The surface covered by the binder was a mostly helical patch of a bacterial DUF86 domain-containing protein, where hydrophobic side chains lay among charged and polar ones. The binder was a nanobody (VHH). Every structure and every effect on binding described here was predicted by computation, and none was measured.

Target sequence: MLSPEDAVRLRHMLEATEKAMTFSKNRTRADLDTDEQLTLALTRLLEIIGEAAAAVSESVRNQDTGISWRAIIGTRNRLIHGYFDVDKDIIWKIISQDLPHLLAELRRRLA

Starting nanobody sequence: DVQLVESGGGLVQPGGSLRLSCAASGRTFSIYTMGWFRQAPGKEREFVVAIDWDGYTDDAVSLEGRFTISRDNAKNTVYLQINSLRPEDTAVYYCASLKFIFVNDPSNPNSYGYWGQGTLVTVSS

The predicted pose of the binder on its target:
């Protein structure tokens, strides 16, 4: 059972995930090379997801093996190394392949 | 986009040790959790151990710590060290890579999107 505080943090993750999917709708990987505003917005949204995940209690994170909490929390660190040259491929893969599944998992937990 | 090729299997005596290798290809290999599974004749595929990008490991408790996973991201290679081998460890060992980064259960074979063809380990009777 989620505490009110953990529920708020999951909702922050959900809202940032929804925004990232909305901003990337009908976009392609190539757009990250030409649209700096999009790239900065998506990068910030991934950071927000990681910050909110870090604030979720350890008990919830330890019980929930269906979400890769360590990977989500560490996303900022991964993306900062080699930022914009290498990480755009990773950013796009996360946005296009992972976030739809994360969205479904967050919605299930908050239902 | 990820290809996985296991090697290092063979015939070993009980109590021996063996090191399996898994050569991976793919520019994003270093960010995915990698796992080892095994399948003995007539059995379902069984989780052995997994390692995330940060080196954190998750292993099957029933294997009593005899199986150690490691990774070398510079070589795009994952290793499985198997110690104190027993006849019941005879199986085909599979290297696998999670398809997703954020939504995974490393112990569940359905979370893995890419699999090698396997390498046979036989522990003699």
């Amino acid at each position: 059972m989620l505490s009110p505080e953990d529920a708020v943090r999951l909702r922050h993750m959900l809202e940032a995930t929804e925004k990232a999917m909305t901003f990337s709708k009908n976009r392609t990987r190539a757009d990250l090379d030409t649209d700096e505003q999009l790239t900065l917005a998506l990068t910030r949204l991934l950071e927000i997801i990681g910050e909110a995940a870090a604030a979720v209690s350890e008990s919830v994170r330890n019980q929930d093996t269906g979400i890769s909490w360590r990977a989500i929390i560490g996303t900022r660190n991964r993306l900062i190394h080699g930022y914009f040259d290498v990480d755009k491929d990773i950013i796009w893969k996360i946005i296009s392949q992972d976030l739809p599944h994360l969205l479904a998992e967050l919605r299930r937990r908050l239902a | 986009d990820v290809q996985l090729v296991e090697s290092g299997g063979g015939l070993v005596q009980p109590g021996g040790s063996l090191r399996l290798s898994c050569a991976a290809s793919g520019r994003t290999f270093s960010i995915y959790t990698m796992g080892w599974f095994r399948q003995a004749p007539g059995k379902e595929r069984e989780f052995v151990v997994a390692i995330d990008w940060d080196g954190y490991t998750d292993d099957a408790v029933s294997l009593e710590g005899r199986f150690t996973i490691s990774r070398d991201n510079a070589k795009n290679t994952v290793y499985l060290q198997i110690n104190s081998l027993r006849p019941e460890d005879t199986a085909v060992y599979y290297c696998a890579s999670l398809k997703f980064i954020f939504v995974n259960d490393p112990s569940n074979p359905n979370s893995y999107g890419y699999w090698g063809q396997g390498t046979l380990v036989t522990v003699s009777s």

Residues were numbered sequentially along each chain, without an antibody numbering scheme. All mutations were in the binder, and each variant was built from and compared with the running best, initially the starting nanobody.

The first variant, F100→P + F102→Y, altered CDR3. Binder F100 had rested against target Q97, D98 and H101, while F102 had touched A71, I72, T75, I94, D98 and L99. Predicted affinity fell sharply, and the complex could not be modelled reliably. Proline may have distorted the loop, or the added hydroxyl may have suited its largely nonpolar surroundings poorly.

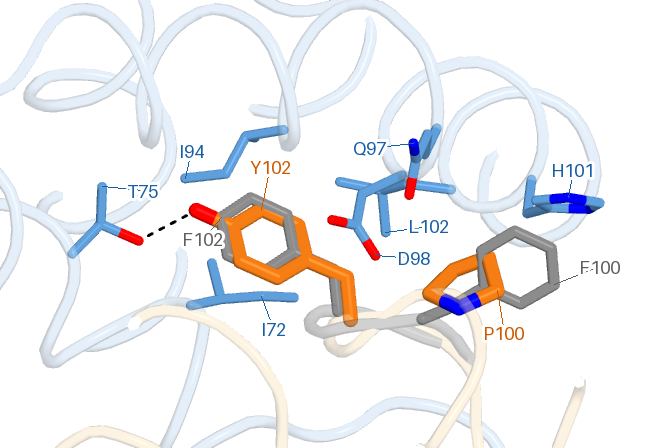
F100→P + F102→Y near target I72, I94, D98 and H101, with old side chains in gray, new ones in orange and target residues in blue. Throughout, dashed lines are the polar contacts of just the one model drawn; the discussion ignores those that don't recur across predictions.

V103→I lengthened a CDR3 side chain that had met target H101, L102 and E105. Predicted affinity was essentially unchanged, and the mutation was not kept. Isoleucine still touched H101 and L102, so its extra carbon apparently added little.

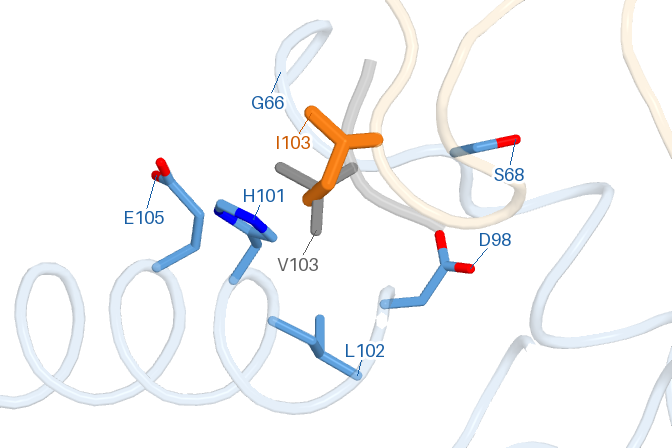
V103→I beside target H101, L102 and E105.

In CDR1, R27→K replaced an arginine that had only grazed target D89. The variant was expected to bind about as well as the running best, which stayed in place. Lysine formed a salt bridge with D89, perhaps too exposed to water to contribute much.

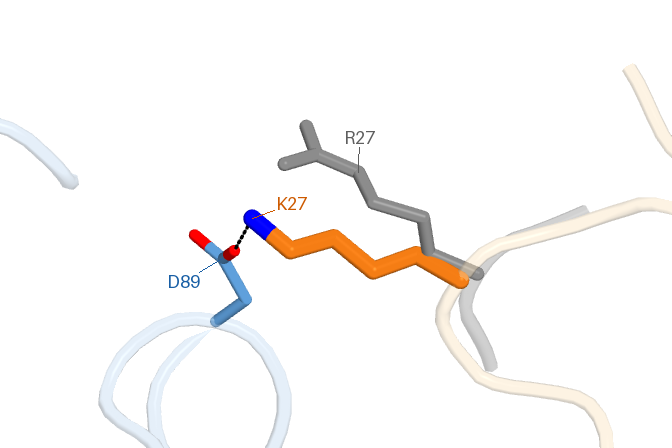
R27→K with target D89.

I101→A shortened a CDR3 residue that had leaned on target I94 and D98, with a backbone hydrogen bond to D98. Predicted affinity rose greatly, and this became the running best. The nanobody shifted, and the alanine backbone bonded to target T75. Binder F100 now lay against target T75, R78 and I90, while binder D52 and W53 gained packing against target R70. Removing bulk probably let the loop settle into a better arrangement.

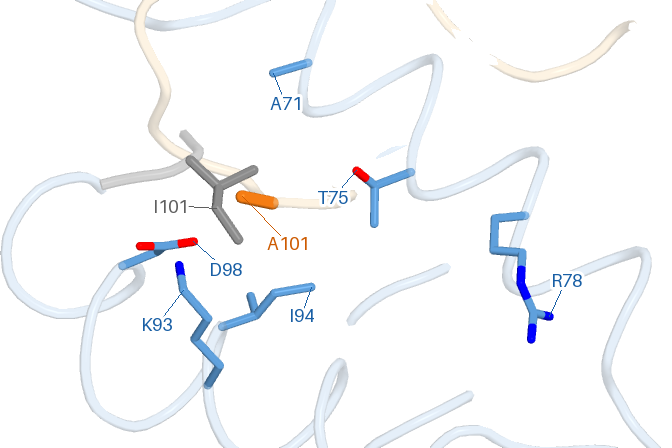
I101→A among target T75, I94 and D98.

W53→E + A101→H + V103→Y spanned CDR2 and CDR3. The tryptophan had covered target R70, I73 and G74, the alanine had bonded to T75, and the valine had touched D98 and H101. The result was a far poorer predicted binder with no dependable placement on the target. Loss of the tryptophan surface and crowding in CDR3 were both plausible causes.

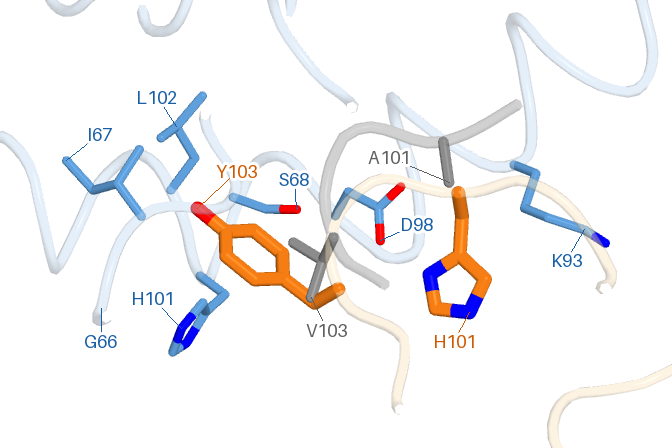
A101→H + V103→Y near target S68, K93, D98 and H101.

I31→Y + D52→W + F100→L changed one residue in each CDR. The isoleucine had touched target R78, the aspartate had formed a salt bridge with R70, and the phenylalanine had met T75, R78 and I90. The combination was predicted to boost binding and became the running best. Binder Y31 spread over target N77, R78 and H81, hydrogen bonding to H81. Binder W52 lay on target R70 and A71, and L100 retained the phenylalanine's partners. Broader aromatic packing may have outweighed the lost salt bridge, although no single mutation could be credited.

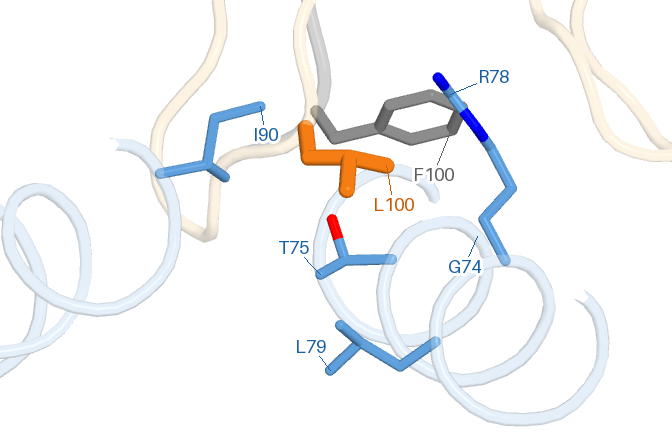
F100→L among target T75, R78 and I90.

N104→S + S107→L + P109→L lay further along CDR3, where the asparagine had brushed target S68 and A71 and the other two had made no lasting contact. Predicted affinity fell steeply. The serine backbone bonded to S68, but neither leucine engaged the target, and a shift pulled binder Y31 off target N77 and R78. The mutations may have changed the shape of the loop.

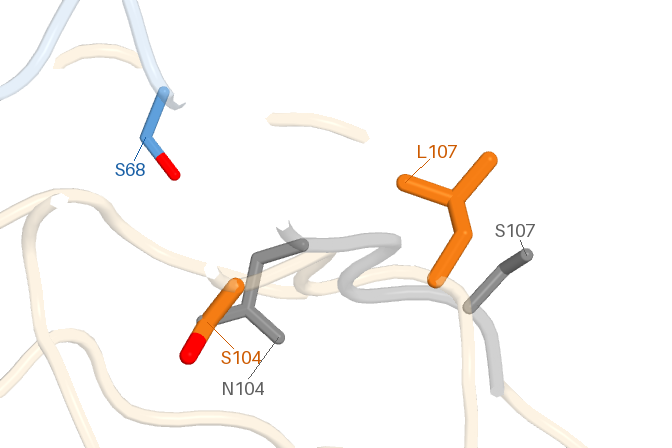
N104→S + S107→L near target S68, with the previous binder superimposed on the variant's pose.

L100→V trimmed the side chain lying against target T75, R78 and I90. This variant was expected to be a much weaker binder. Valine moved to target D98 and H101, and binder Y31 lost target N77 and H81. A shorter side chain, branched close to the backbone, probably could not fill the space leucine had occupied.

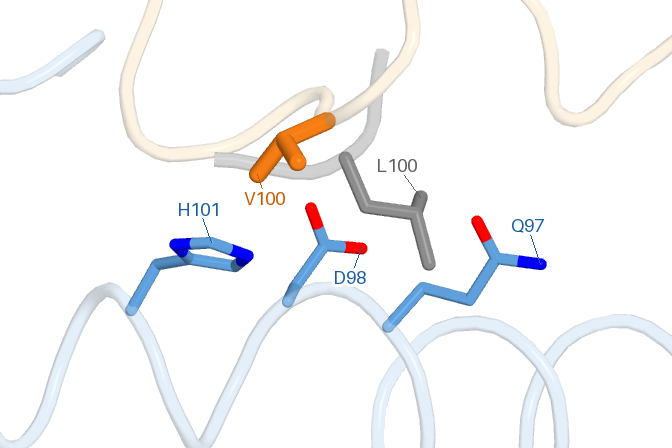
L100→V near target Q97, D98 and H101, with the previous binder overlaid on the variant's pose.

R27→E reversed the charge of a residue that by then had no persistent target partner. It was predicted to diminish binding greatly. Glutamate found no partner either, yet the nanobody moved, taking its Y31 from target N77 and H81 to I90 and K93. Direct contacts did not explain why this mutation had such an effect.

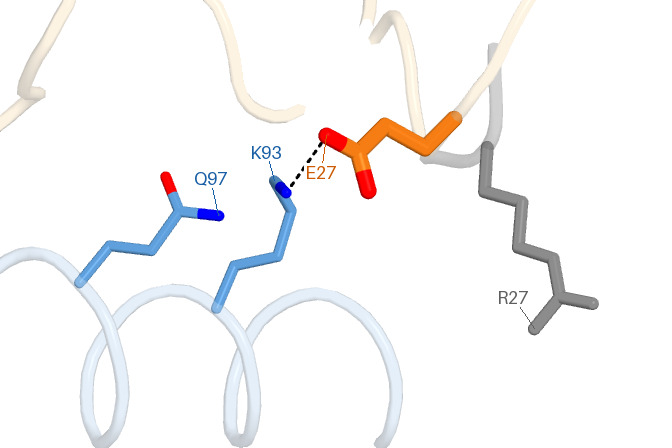
R27→E with target K93 and Q97, the previous binder being superimposed on the variant's pose.

In Y32→F + Y56→D + F102→Y, the two original tyrosines had touched target R78 and R70, respectively. Binder F102 had occupied a pocket formed by target L46, I49, I72, T75, I94, D98, L99 and L102. Predicted affinity fell a long way. Although the aspartate gained a salt bridge with R70, the pose shifted, binder F32 lost R78, and Y102 no longer touched L46, I49 or T75. Burying a hydroxyl may have been costly, but its effect was not isolated.

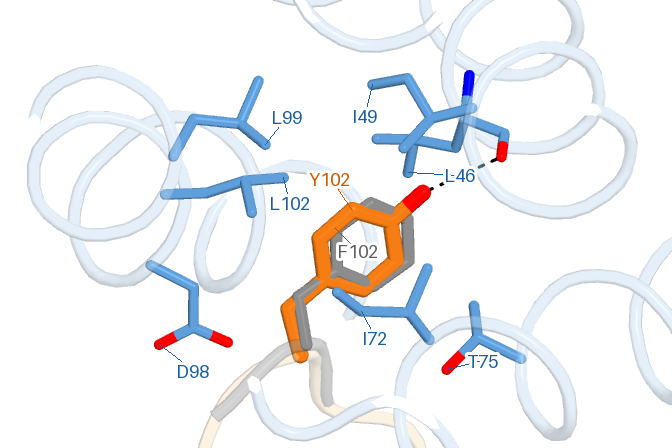
F102→Y among target L46, I49, I72 and L99.

Y32→Q + D54→G + F102→K replaced, in order, a contact with target R78, a salt bridge with target R70 and the ring in the pocket. This was a much poorer predicted binder, for which no trustworthy complex emerged. Lysine's charge was probably ill suited to the hydrophobic pocket, though the other losses could also have mattered.

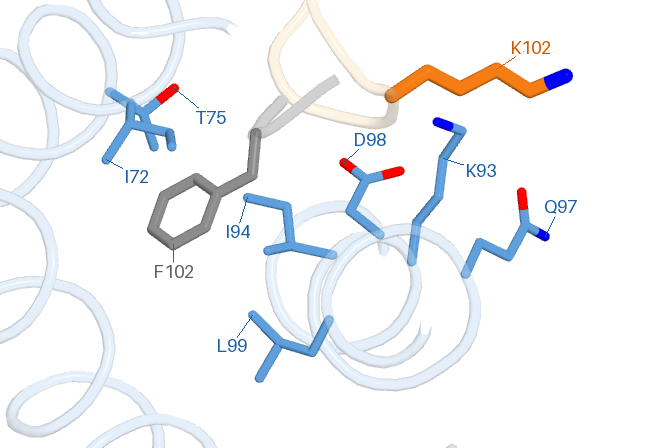
F102→K near target I72, I94, D98 and L99, with the variant placed on the earlier design's pose.

Y31→V + Y32→I + F102→Y exchanged the tyrosines that together had covered target N77, R78 and H81, along with the pocket phenylalanine. A large fall in predicted affinity followed. In the shifted complex, binder V31 touched target I90, I32 had no stable partner, and binder L100 left target T75 and R78. The new tyrosine hydrogen bonded to T75 but missed target L46 and I49. That bond apparently could not offset the packing lost in both loops.

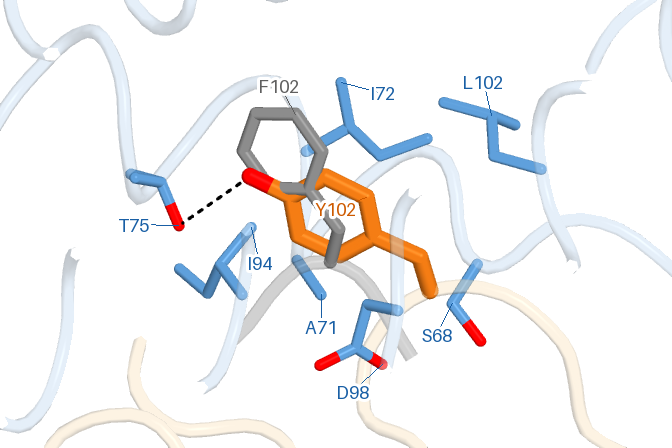
F102→Y among target S68, I72, T75 and D98.

A101→L enlarged the residue whose backbone had bonded to target T75. The nanobody was expected to be a far weaker binder. Leucine touched target I94 and made a backbone bond to D98, much as the original isoleucine had, and binder Y31 lost target N77 and H81. This supported the inference that bulk at binder position 101 obstructed the more favorable pose.

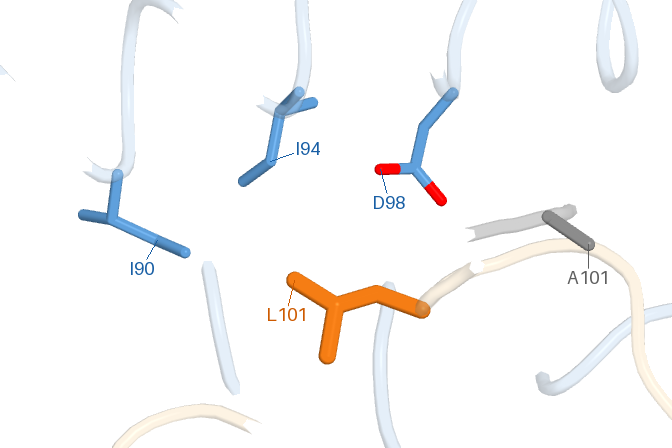
A101→L beside target I90, I94 and D98, with the previous binder overlaid on the variant's pose.

W53→H + Y56→W exchanged two CDR2 rings. The tryptophan had covered target I73 and G74 and hydrogen bonded to the backbone of R70, while the tyrosine had rested on R70. The pair was predicted to diminish binding severely, and the binding geometry was left uncertain. Histidine may have been too small and polar, or the new tryptophan too bulky.

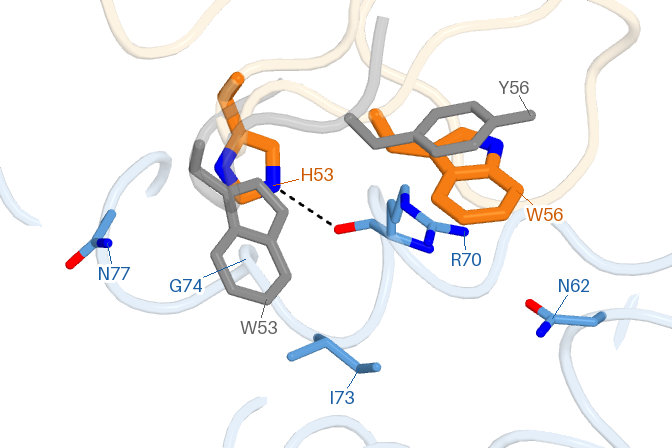
W53→H + Y56→W near target R70, I73 and G74.

L100→G removed the side chain that had contacted target T75, R78 and I90. Predicted affinity fell heavily. Glycine only skimmed target D98, and the displaced binder Y31 lost target N77 and R78. Together with the valine variant, this suggested that a sizeable side chain here held the pose, although glycine's flexibility may also have contributed.

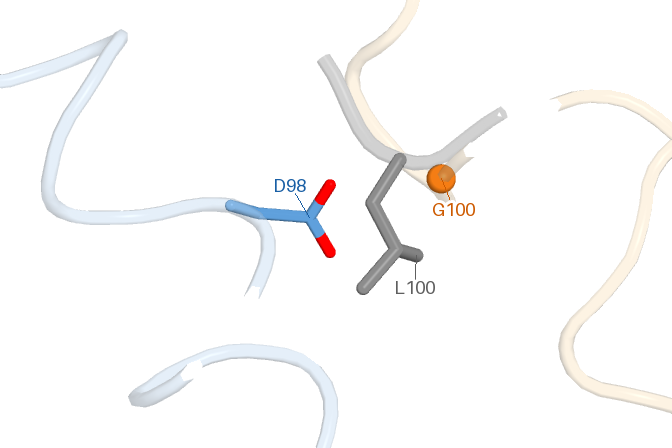
L100→G near target D98, with the previous binder superimposed on the variant's pose.

D58→N + N104→S paired a CDR2 residue lacking any regular target contact with the CDR3 residue that had brushed target S68 and A71. The variant was a better predicted binder and became the running best. The contacts at both positions stayed as they were and offered no explanation. Because N104→S was tolerated here, the earlier loss with that mutation more likely involved the accompanying leucines.

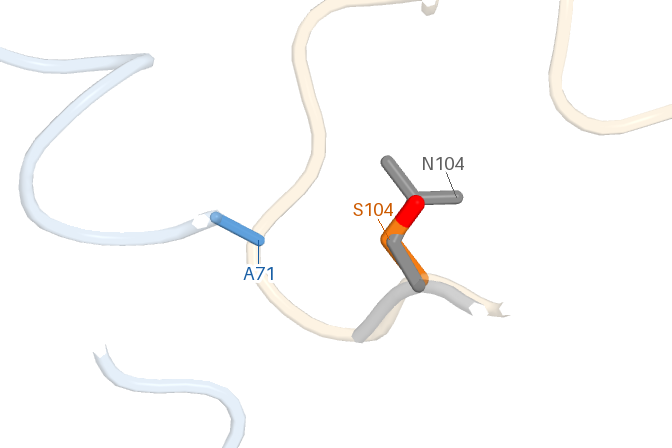
N104→S beside target A71.

This last variant was the best overall and a far better predicted binder than the starting nanobody, with a confidently modelled interface. It carried I31→Y + D52→W + D58→N + F100→L + I101→A + N104→S.

Final nanobody sequence: DVQLVESGGGLVQPGGSLRLSCAASGRTFSYYTMGWFRQAPGKEREFVVAIWWDGYTNDAVSLEGRFTISRDNAKNTVYLQINSLRPEDTAVYYCASLKLAFVSDPSNPNSYGYWGQGTLVTVSS

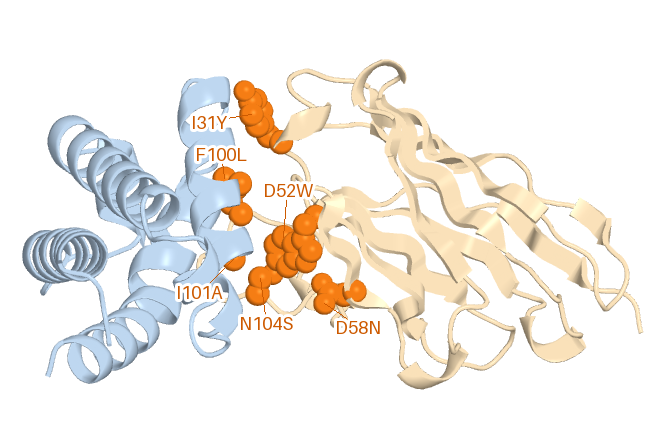
The whole final complex, with the target in pale blue, the binder in pale orange and side chains that differ from the start as orange spheres.

Against this target, the predictions favored a CDR3 with a small residue between two large hydrophobic ones. Binder L100 lay on target T75, R78 and I90, binder A101 bonded through its backbone to target T75, and binder F102 filled the pocket lined by target L46, I49, I72, I94 and L99. Backbone bonds from binder F102 and V103 to target D98 completed this core. On its flanks, the predictions favored aromatic side chains, though these were tested only in combinations. Binder Y31 and Y32 covered the region around target R78, while binder W52, W53 and Y56 covered the helix around target R70, whose charge was paired with binder D54.

Single mutations gave the clearest evidence of what to avoid in the binder: bulk at position 101, valine or glycine at 100, and glutamate at 27. The predictions also disfavored every combination that put tyrosine or lysine at 102, replaced W53, or introduced leucines at 107 and 109. A new salt bridge or hydrogen bond was no guarantee of higher predicted affinity, particularly when the surrounding packing was lost.